# Mutating a nanobody against a DUF1540 domain-containing protein

Our target was a DUF1540 domain-containing protein from an unclassified Candidatus Epulonipiscium.

Target sequence: MPRLICNVDTCGHHYDSLCGLNSIGITGSSATTDSETKCSNFITYAGASNSMTGGSLNLDVQCQAVNCTHNERQKCQADFISIAGINAFTESDTECSGFCPK

Starting nanobody, numbered sequentially along the chain: QVQLVESGGGLVQAGGSLRLSCAASGSDFSILEMGWYRQAPGKQRELVAVINSLGYTYYADSVEGRSTISSDNAKNTVYLQLSSLKPEDTAVYYCNAKAASYYNYAFHYRYWGQGTQVTVSS

The two are predicted to dock like this:
């Protein structure tokens, strides 16, 4: 389970650079760069239920980006990842900055 | 449009300490996070430490307990204090930043410094 830093402060799950969820999904099955990945759990409602899980340091990361060296059977095995998306309106404005192409 | 300039590398005895600095400059950008990577001869580049704009940090296991990353956000500068240095810490240390343009936040870019050599003698 990777350590996570979330830089998407417009996400309703964002809590102090952490994610309030126990697990997240990363999409981008054809991704060759980090900008082609997306956090599928992005939600536009800031402040809604941000504290449901208390901002876990390590998360379960389900990942469709099979071209990433950290992907093992659709789970992220990286020690650390971060999610980028300044002023994101949709999940398409987010990305996994830990993506490392094979 | 971001330029990163590292400093503070050099030759040090095992058990010693160094402080690396990385100053980001340029216009029209917002920095999300900065960090340090290192690459020893014949090895892959590896992450050392990360700090984001809110001060949240991550350290690789190889340096945890022996390093401190800090930032001065007013100066867009990040520091890496390395202590209890070992010969295995010998590498070129690269500063890295993830940043977005003020004019189009949908575009995020990763920038690298030129690197600074750290050499730890036994």
């Amino acid at each position: 389970m990777p350590r996570l830093i979330c830089n998407v402060d417009t996400c309703g799950h964002h809590y102090d650079s952490l994610c309030g969820l126990n697990s997240i999904g990363i999409t981008g099955s054809s991704a060759t760069t980090d900008s082609e990945t997306k956090c599928s759990n992005f939600i536009t409602y800031a402040g809604a239920s941000n504290s449901m899980t208390g901002g876990s340091l390590n998360l379960d990361v389900q990942c469709q980006a099979v071209n990433c060296t950290h992907n093992e059977r659709q789970k992220c095995q990286a020690d650390f990842i971060s999610i980028a998306g300044i002023n994101a309106f949709t999940e398409s404005d987010t990305e996994c900055s830990g993506f490392c192409p094979k | 449009q971001v330029q990163l300039v590292e400093s503070g590398g050099g030759l040090v005895q095992a058990g010693g300490s160094l402080r690396l600095s990385c100053a980001a400059s340029g216009s029209d950008f917002s920095i999300l996070e900065m960090g340090w990577y290192r690459q020893a001869p014949g090895k892959q580049r590896e992450l050392v430490a990360v700090i984001n704009s809110l001060g949240y940090t991550y350290y690789a296991d190889s340096v945890e307990g022996r390093s401190t990353i800090s930032s001065d956000n007013a100066k867009n500068t990040v520091y890496l204090q390395l202590s209890s240095l070992k010969p295995e810490d010998t590498a070129v240390y690269y500063c890295n930043a993830k940043a977005a343009s003020y004019y189009n936040y949908a575009f995020h870019y990763r920038y690298w410094g030129q690197g600074t050599q750290v050499t730890v003698s036994s």

All the structures and binding outcomes that follow were predicted by computer, and none was measured.

## N to Y at position 52

The first mutant changed N to Y at position 52, in CDR2, and by the model it was far less likely to bind than the starting design. N52 had rested on target I5 and hydrogen-bonded to target N7 and S17. With tyrosine, no reliable pose emerged. The ring was probably too bulky for a spot where a small amide reached two polar partners.

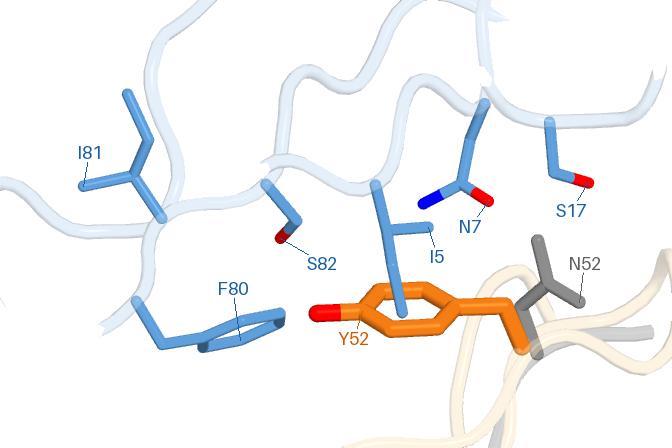
N to Y at position 52, overlaid on the earlier pose, with the old side chain gray, the new one orange, and target residues including I5, N7 and S17 blue. Each close-up shows one of several predicted models, with close polar atoms joined by dashes; the description keeps to bonds found in a majority of the models.

## L to D at position 32

Changing L to D at position 32, in CDR1, made the nanobody more likely to bind, by the model. Leucine had lain against target A84 and I86. Aspartate kept both contacts, reached target N7, and hydrogen-bonded to the backbone of target G85 and I86. Backbone NH groups are good partners for a carboxylate, which plausibly explained the gain.

CDR3 adjusted too: binder K98 gained target A84, Y105 traded target I86 for F89 and D93, and binder H108 lost its bond to target I86. This mutant became the running best.

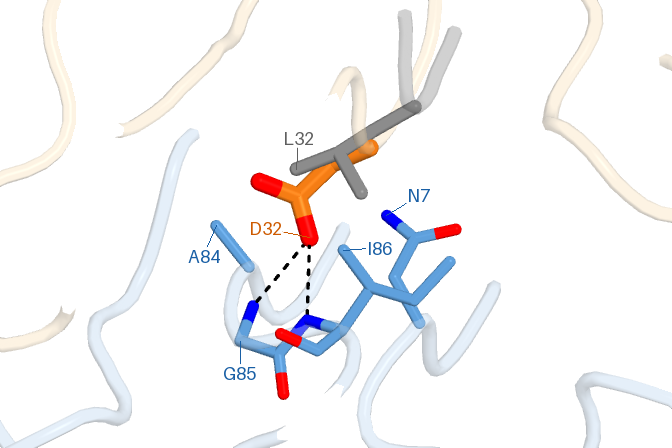
L to D at position 32, beside target N7, A84, G85 and I86.

## N to Y at position 52, with D32 in place

The mutation of N to Y at position 52 came up again on the new running best, and the model found binding far less likely. Binder N52 had still held target I5, N7 and S17, and the tyrosine mutant again could not be placed with confidence. D32 did not compensate.

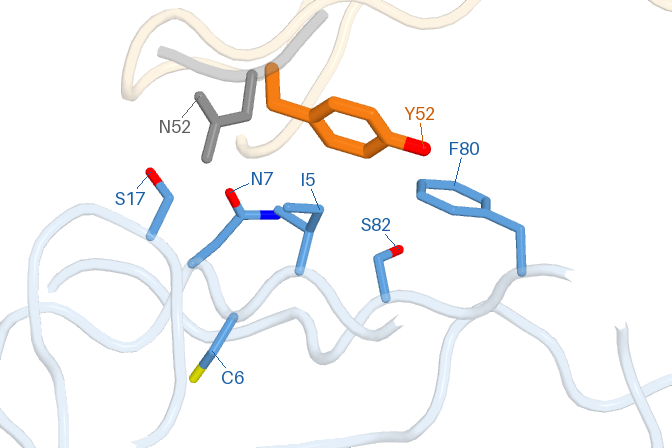
N to Y at position 52, near target I5, N7 and S17.

## D to K at position 32 and A to P at position 106

Next came D to K at position 32 with A to P at position 106, a pair predicted to be far less likely to bind. No dependable pose was found. Lysine could not accept the hydrogen bonds that D32 took from the target backbone. In CDR3, the backbone of A106 had bonded to target D93, and proline both lacks an NH and restricts a loop's shape. Either mutation could have done the harm.

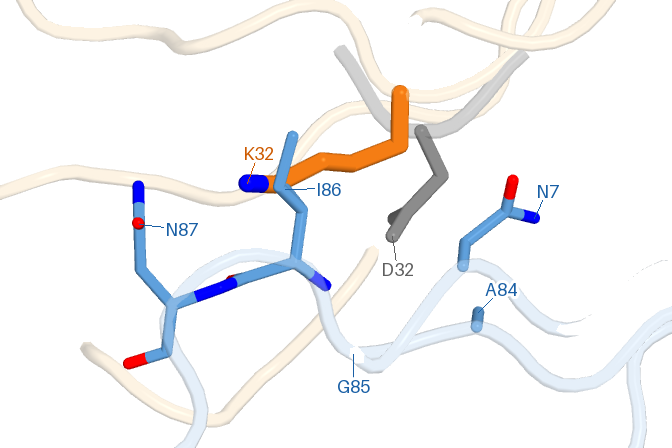
D to K at position 32, overlaid on the earlier pose near target G85 and I86.

## E to R at position 33

With E to R at position 33, in CDR1, modelled binding became far less likely. Glutamate had hydrogen-bonded to target N7 and S82, whereas the arginine mutant had no convincing pose. A longer, positive donor presumably could not stand in for an acceptor between those side chains.

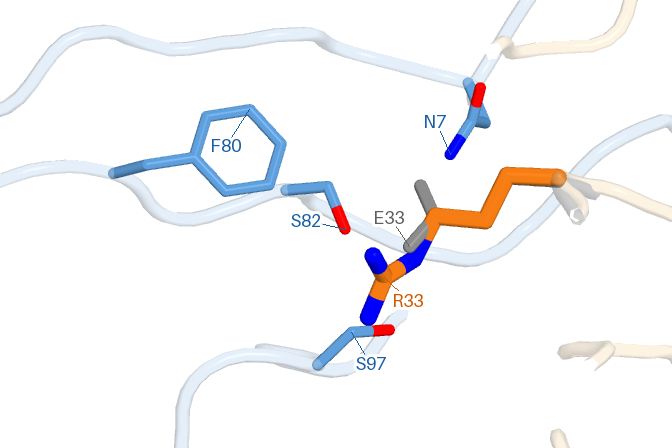
E to R at position 33, overlaid on the earlier pose near target N7 and S82.

## Y to E at position 56 and R to K at position 110

This mutant combined Y to E at position 56 with R to K at position 110, and the model judged it far less likely to bind. In CDR2, Y56 had leaned on target D16 and S17 and bonded to the D16 backbone. In CDR3, R110 had bonded to the backbone of target S97. The new pose was uncertain. Glutamate may have been repelled by target D16, or lysine may have fallen short of arginine's reach.

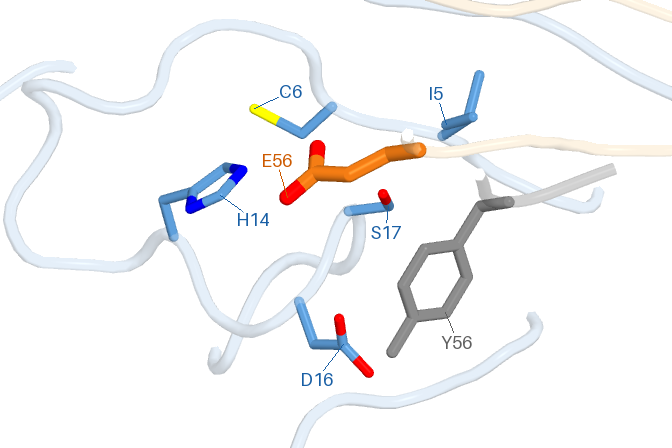
Y to E at position 56, near target H14, D16 and S17.

## Y to D at position 56

A single mutation, Y to D at position 56, left the nanobody less likely to bind, by the model. Aspartate touched and hydrogen-bonded to target S17, but gave up tyrosine's contacts with target D16. Nearby, target N7 lost its bonds to binder E33 and N52 and bonded to binder D32 instead. The new bonds apparently did not make up for the missing ring and the disturbed network.

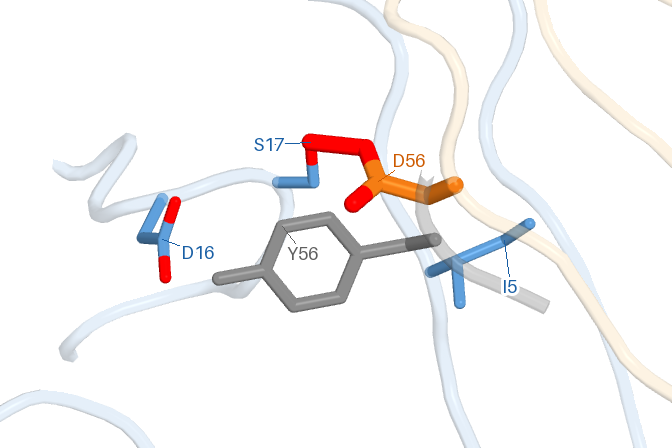
Y to D at position 56, with target I5, D16 and S17.

## E to Y at position 33 and S to T at position 53

Together, E to Y at position 33 and S to T at position 53 made predicted binding far less likely. Binder S53 had only grazed target I86, while E33 had bonded to target N7 and S82. Losing the glutamate was therefore the likelier cause, though with two mutations and no trustworthy pose, that remained an inference.

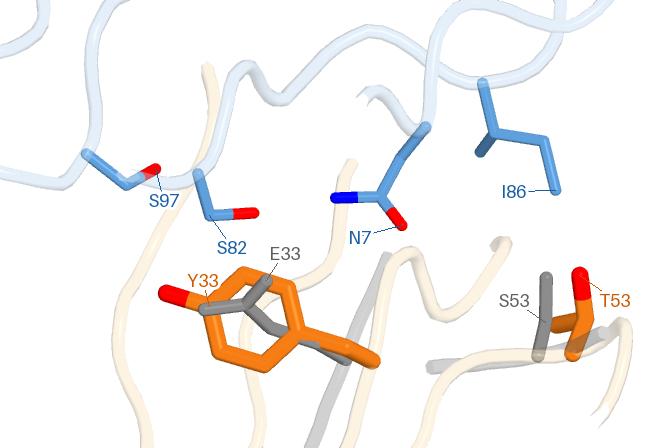
E to Y at position 33 and S to T at position 53, with target N7, S82, I86 and S97.

## N to L at position 52

The mutant with N to L at position 52 was less likely to bind, according to the model. Leucine, close to asparagine in size, fitted against target I5 and N7, but its side chain could not hydrogen-bond to target N7 or S17. Target N7 also lost its bond to binder E33, turning to binder D32 and S53. Taken with tyrosine, this suggested that the position needed both compactness and polarity.

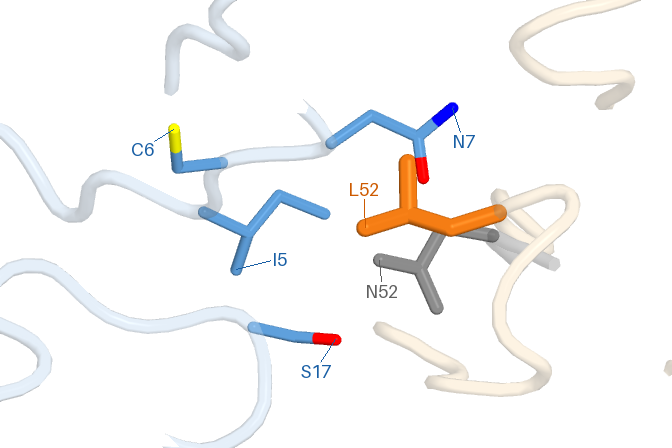
N to L at position 52, among target I5, C6, N7 and S17.

## I to F at position 31 and V to A at position 50

Pairing I to F at position 31 with V to A at position 50 made binding far less likely in the model. Binder residue 31 only brushed target I86 in either form. In CDR2, V50 had pressed against target F80, but alanine made no lasting contact, and binder N52 slipped off target I5. Lost hydrophobic packing was a reasonable explanation, although neither mutation was tested alone.

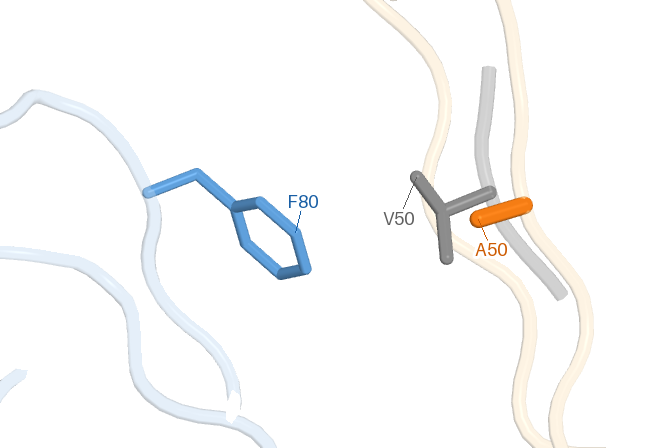
V to A at position 50, with target F80.

## Y to N at position 58

After Y to N at position 58, the model rated the nanobody far less likely to bind. This CDR2 tyrosine had lain against target R3 and F80, and without it no pose was secure. An aromatic face suits both an arginine and another ring, and asparagine probably offered too little surface for either.

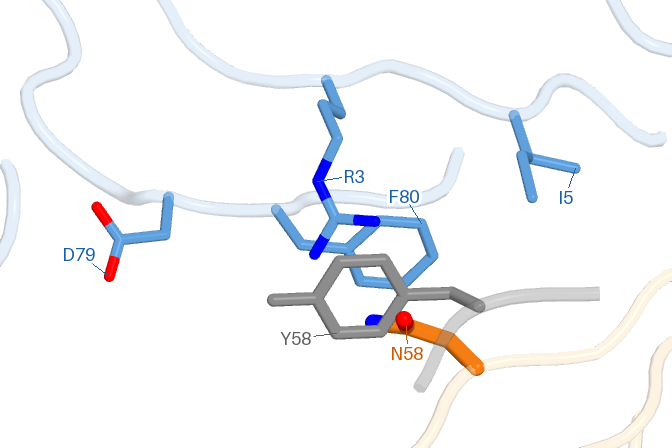
Y to N at position 58, near target R3, I5, D79 and F80.

## D to K at position 32

On its own, D to K at position 32 gave a mutant less likely to bind, by the model. The nanobody took a different pose, in which lysine merely skimmed target I43, in place of aspartate's contacts with target N7 and A84 through I86. So lysine was harmful even without the proline at binder position 106, consistent with that target backbone preferring an acceptor.

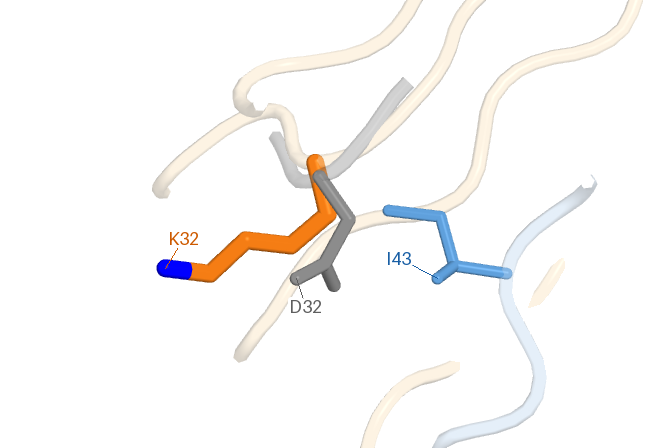
D to K at position 32 near target I43, with the old binder overlaid on the new pose.

## Y to F at position 105

Changing Y to F at position 105, in CDR3, left the nanobody about as likely to bind in the model. Tyrosine had touched target N87, F89 and D93, and phenylalanine kept only D93. The hydroxyl and those two other contacts seemed to matter little. The mutation was not carried forward.

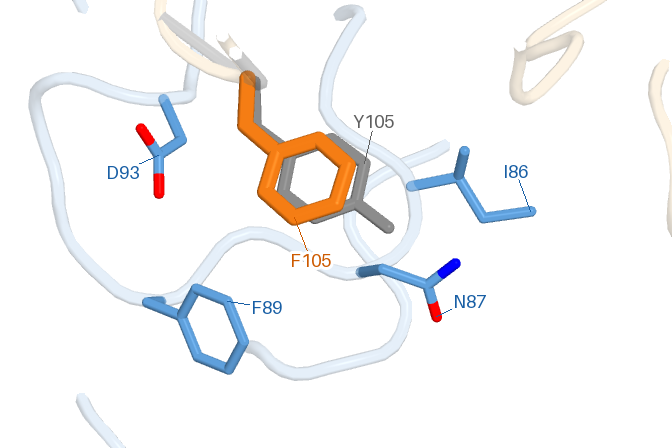
Y to F at position 105, with target I86, N87, F89 and D93.

## S to I at position 30 and L to M at position 54

Then came S to I at position 30 with L to M at position 54, and the model found this mutant more likely to bind. In CDR1, S30 had hardly reached target I86 and N87, whereas isoleucine settled against I86. In CDR2, L54 had hardly reached target H14 and S17, whereas the longer, more flexible methionine lay against target N7, D9 and H14.

Binder H108 lost its contact with target G85, but two loose spots had filled in. Either or both could have supplied the gain. Both mutations joined D32 in the running best.

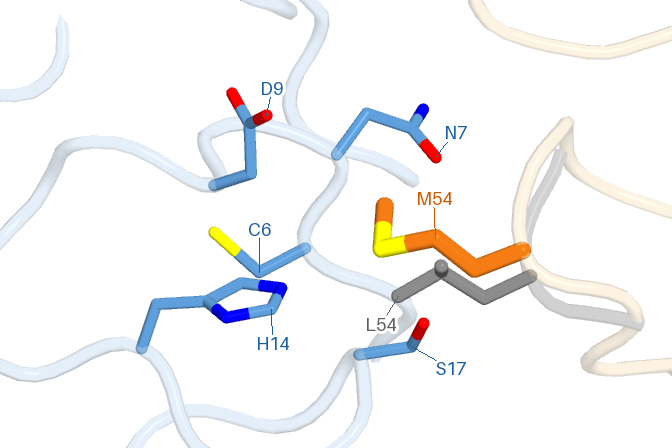
L to M at position 54, near target N7, D9, H14 and S17.

## D to T at position 32 and E to R at position 33

A mutant carrying D to T at position 32 and E to R at position 33 came out far less likely to bind, by the model. It had no credible pose. Both neighboring carboxylates were gone, one having bonded to the backbone of target G85 and I86, the other to target N7 and S82. Arginine alone had already been very damaging, so threonine's share was unclear.

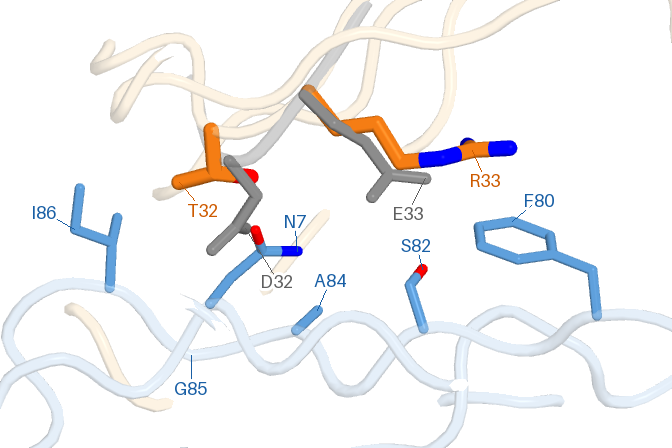
D to T at position 32 and E to R at position 33, overlaid on the earlier pose near target N7, S82, G85 and I86.

## I to V at position 31 and D to V at position 32

With I to V at position 31 and D to V at position 32, binding was predicted to be less likely. Binder residue 31 lost its faint touch on target I86. V32 still met target N7 and I86 but made no hydrogen bonds to the target backbone, and binder M54 lost target N7 and D9. As with the original leucine, packing alone seemed a poor substitute for aspartate, though V31 may have contributed.

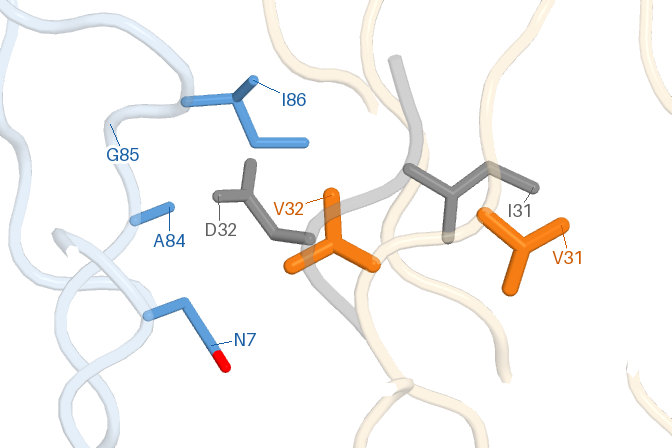
I to V at position 31 and D to V at position 32, with target N7, A84, G85 and I86.

## T to I at position 57

The mutation of T to I at position 57, in CDR2, left the modelled likelihood of binding essentially unchanged. Threonine had just grazed target I5. Isoleucine bonded to target R3 through its own backbone, as threonine had in the starting design, while binder M54 lost target H14. This side chain appeared to matter little, and the running best kept T57.

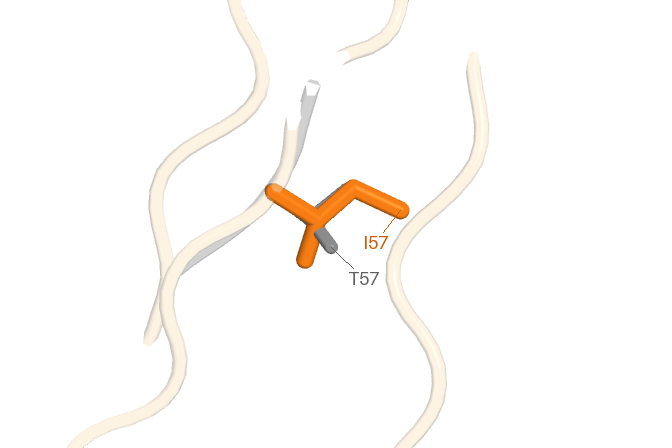
T to I at position 57, with no target residue near enough to draw.

## Y to D at position 56 and A to V at position 106

Combining Y to D at position 56 with A to V at position 106 made the nanobody far less likely to bind, by the model. In the running best, Y56 lay on target I5, S17 and L18, and the backbone of binder A106 bonded to target D93. The mutant sat differently, with D56 bonding to target S49, and V106 touching target I24 and Q62 and bonding through its backbone to target N41. Aspartate had already hurt alone in an earlier design, but valine's part was not isolated.

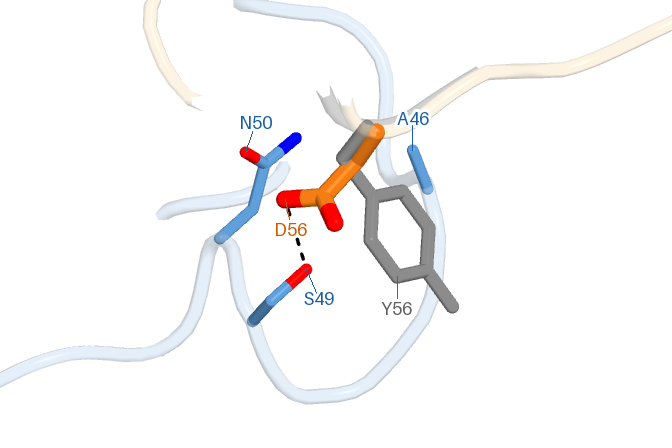
Y to D at position 56 near target A46, S49 and N50, with the old binder overlaid on the new pose.

## S to I at position 30, L to D at position 32 and L to M at position 54

The overall best design carried these three mutations. By the model, it was far more likely to bind than the starting nanobody, and its interface was predicted with moderate confidence.

Final sequence: QVQLVESGGGLVQAGGSLRLSCAASGSDFIIDEMGWYRQAPGKQRELVAVINSMGYTYYADSVEGRSTISSDNAKNTVYLQLSSLKPEDTAVYYCNAKAASYYNYAFHYRYWGQGTQVTVSS

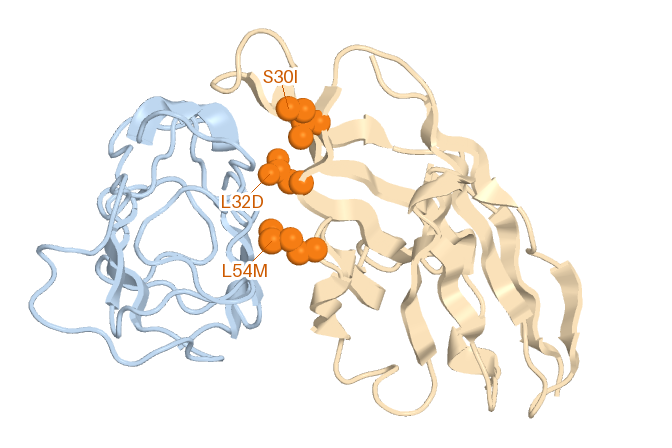
The final complex, with the target pale blue, the binder pale orange and the mutated side chains as orange spheres.

So what did this target want from a binder? The predictions favored a polar core: aspartate at binder position 32 for the backbone of target G85 and I86, glutamate at 33 for target N7 and S82, and a compact asparagine at 52 for target N7 and S17.

Around that core, they favored hydrophobic and aromatic packing. Binder L47, V50 and Y58 gathered on target F80, and binder Y56 covered target I5, S17 and L18. Binder I30 and M54, tested only as a pair, added contact with target I86, N7, D9 and H14. In CDR3, K98 formed salt bridges with target D34 and E95 but was never varied, while position 105 accepted either tyrosine or phenylalanine.

The changes to avoid, by these predictions, were positive charge at binder position 32 or 33, a bulky or nonpolar residue at 52, and small polar or acidic replacements for the rings at 56 and 58.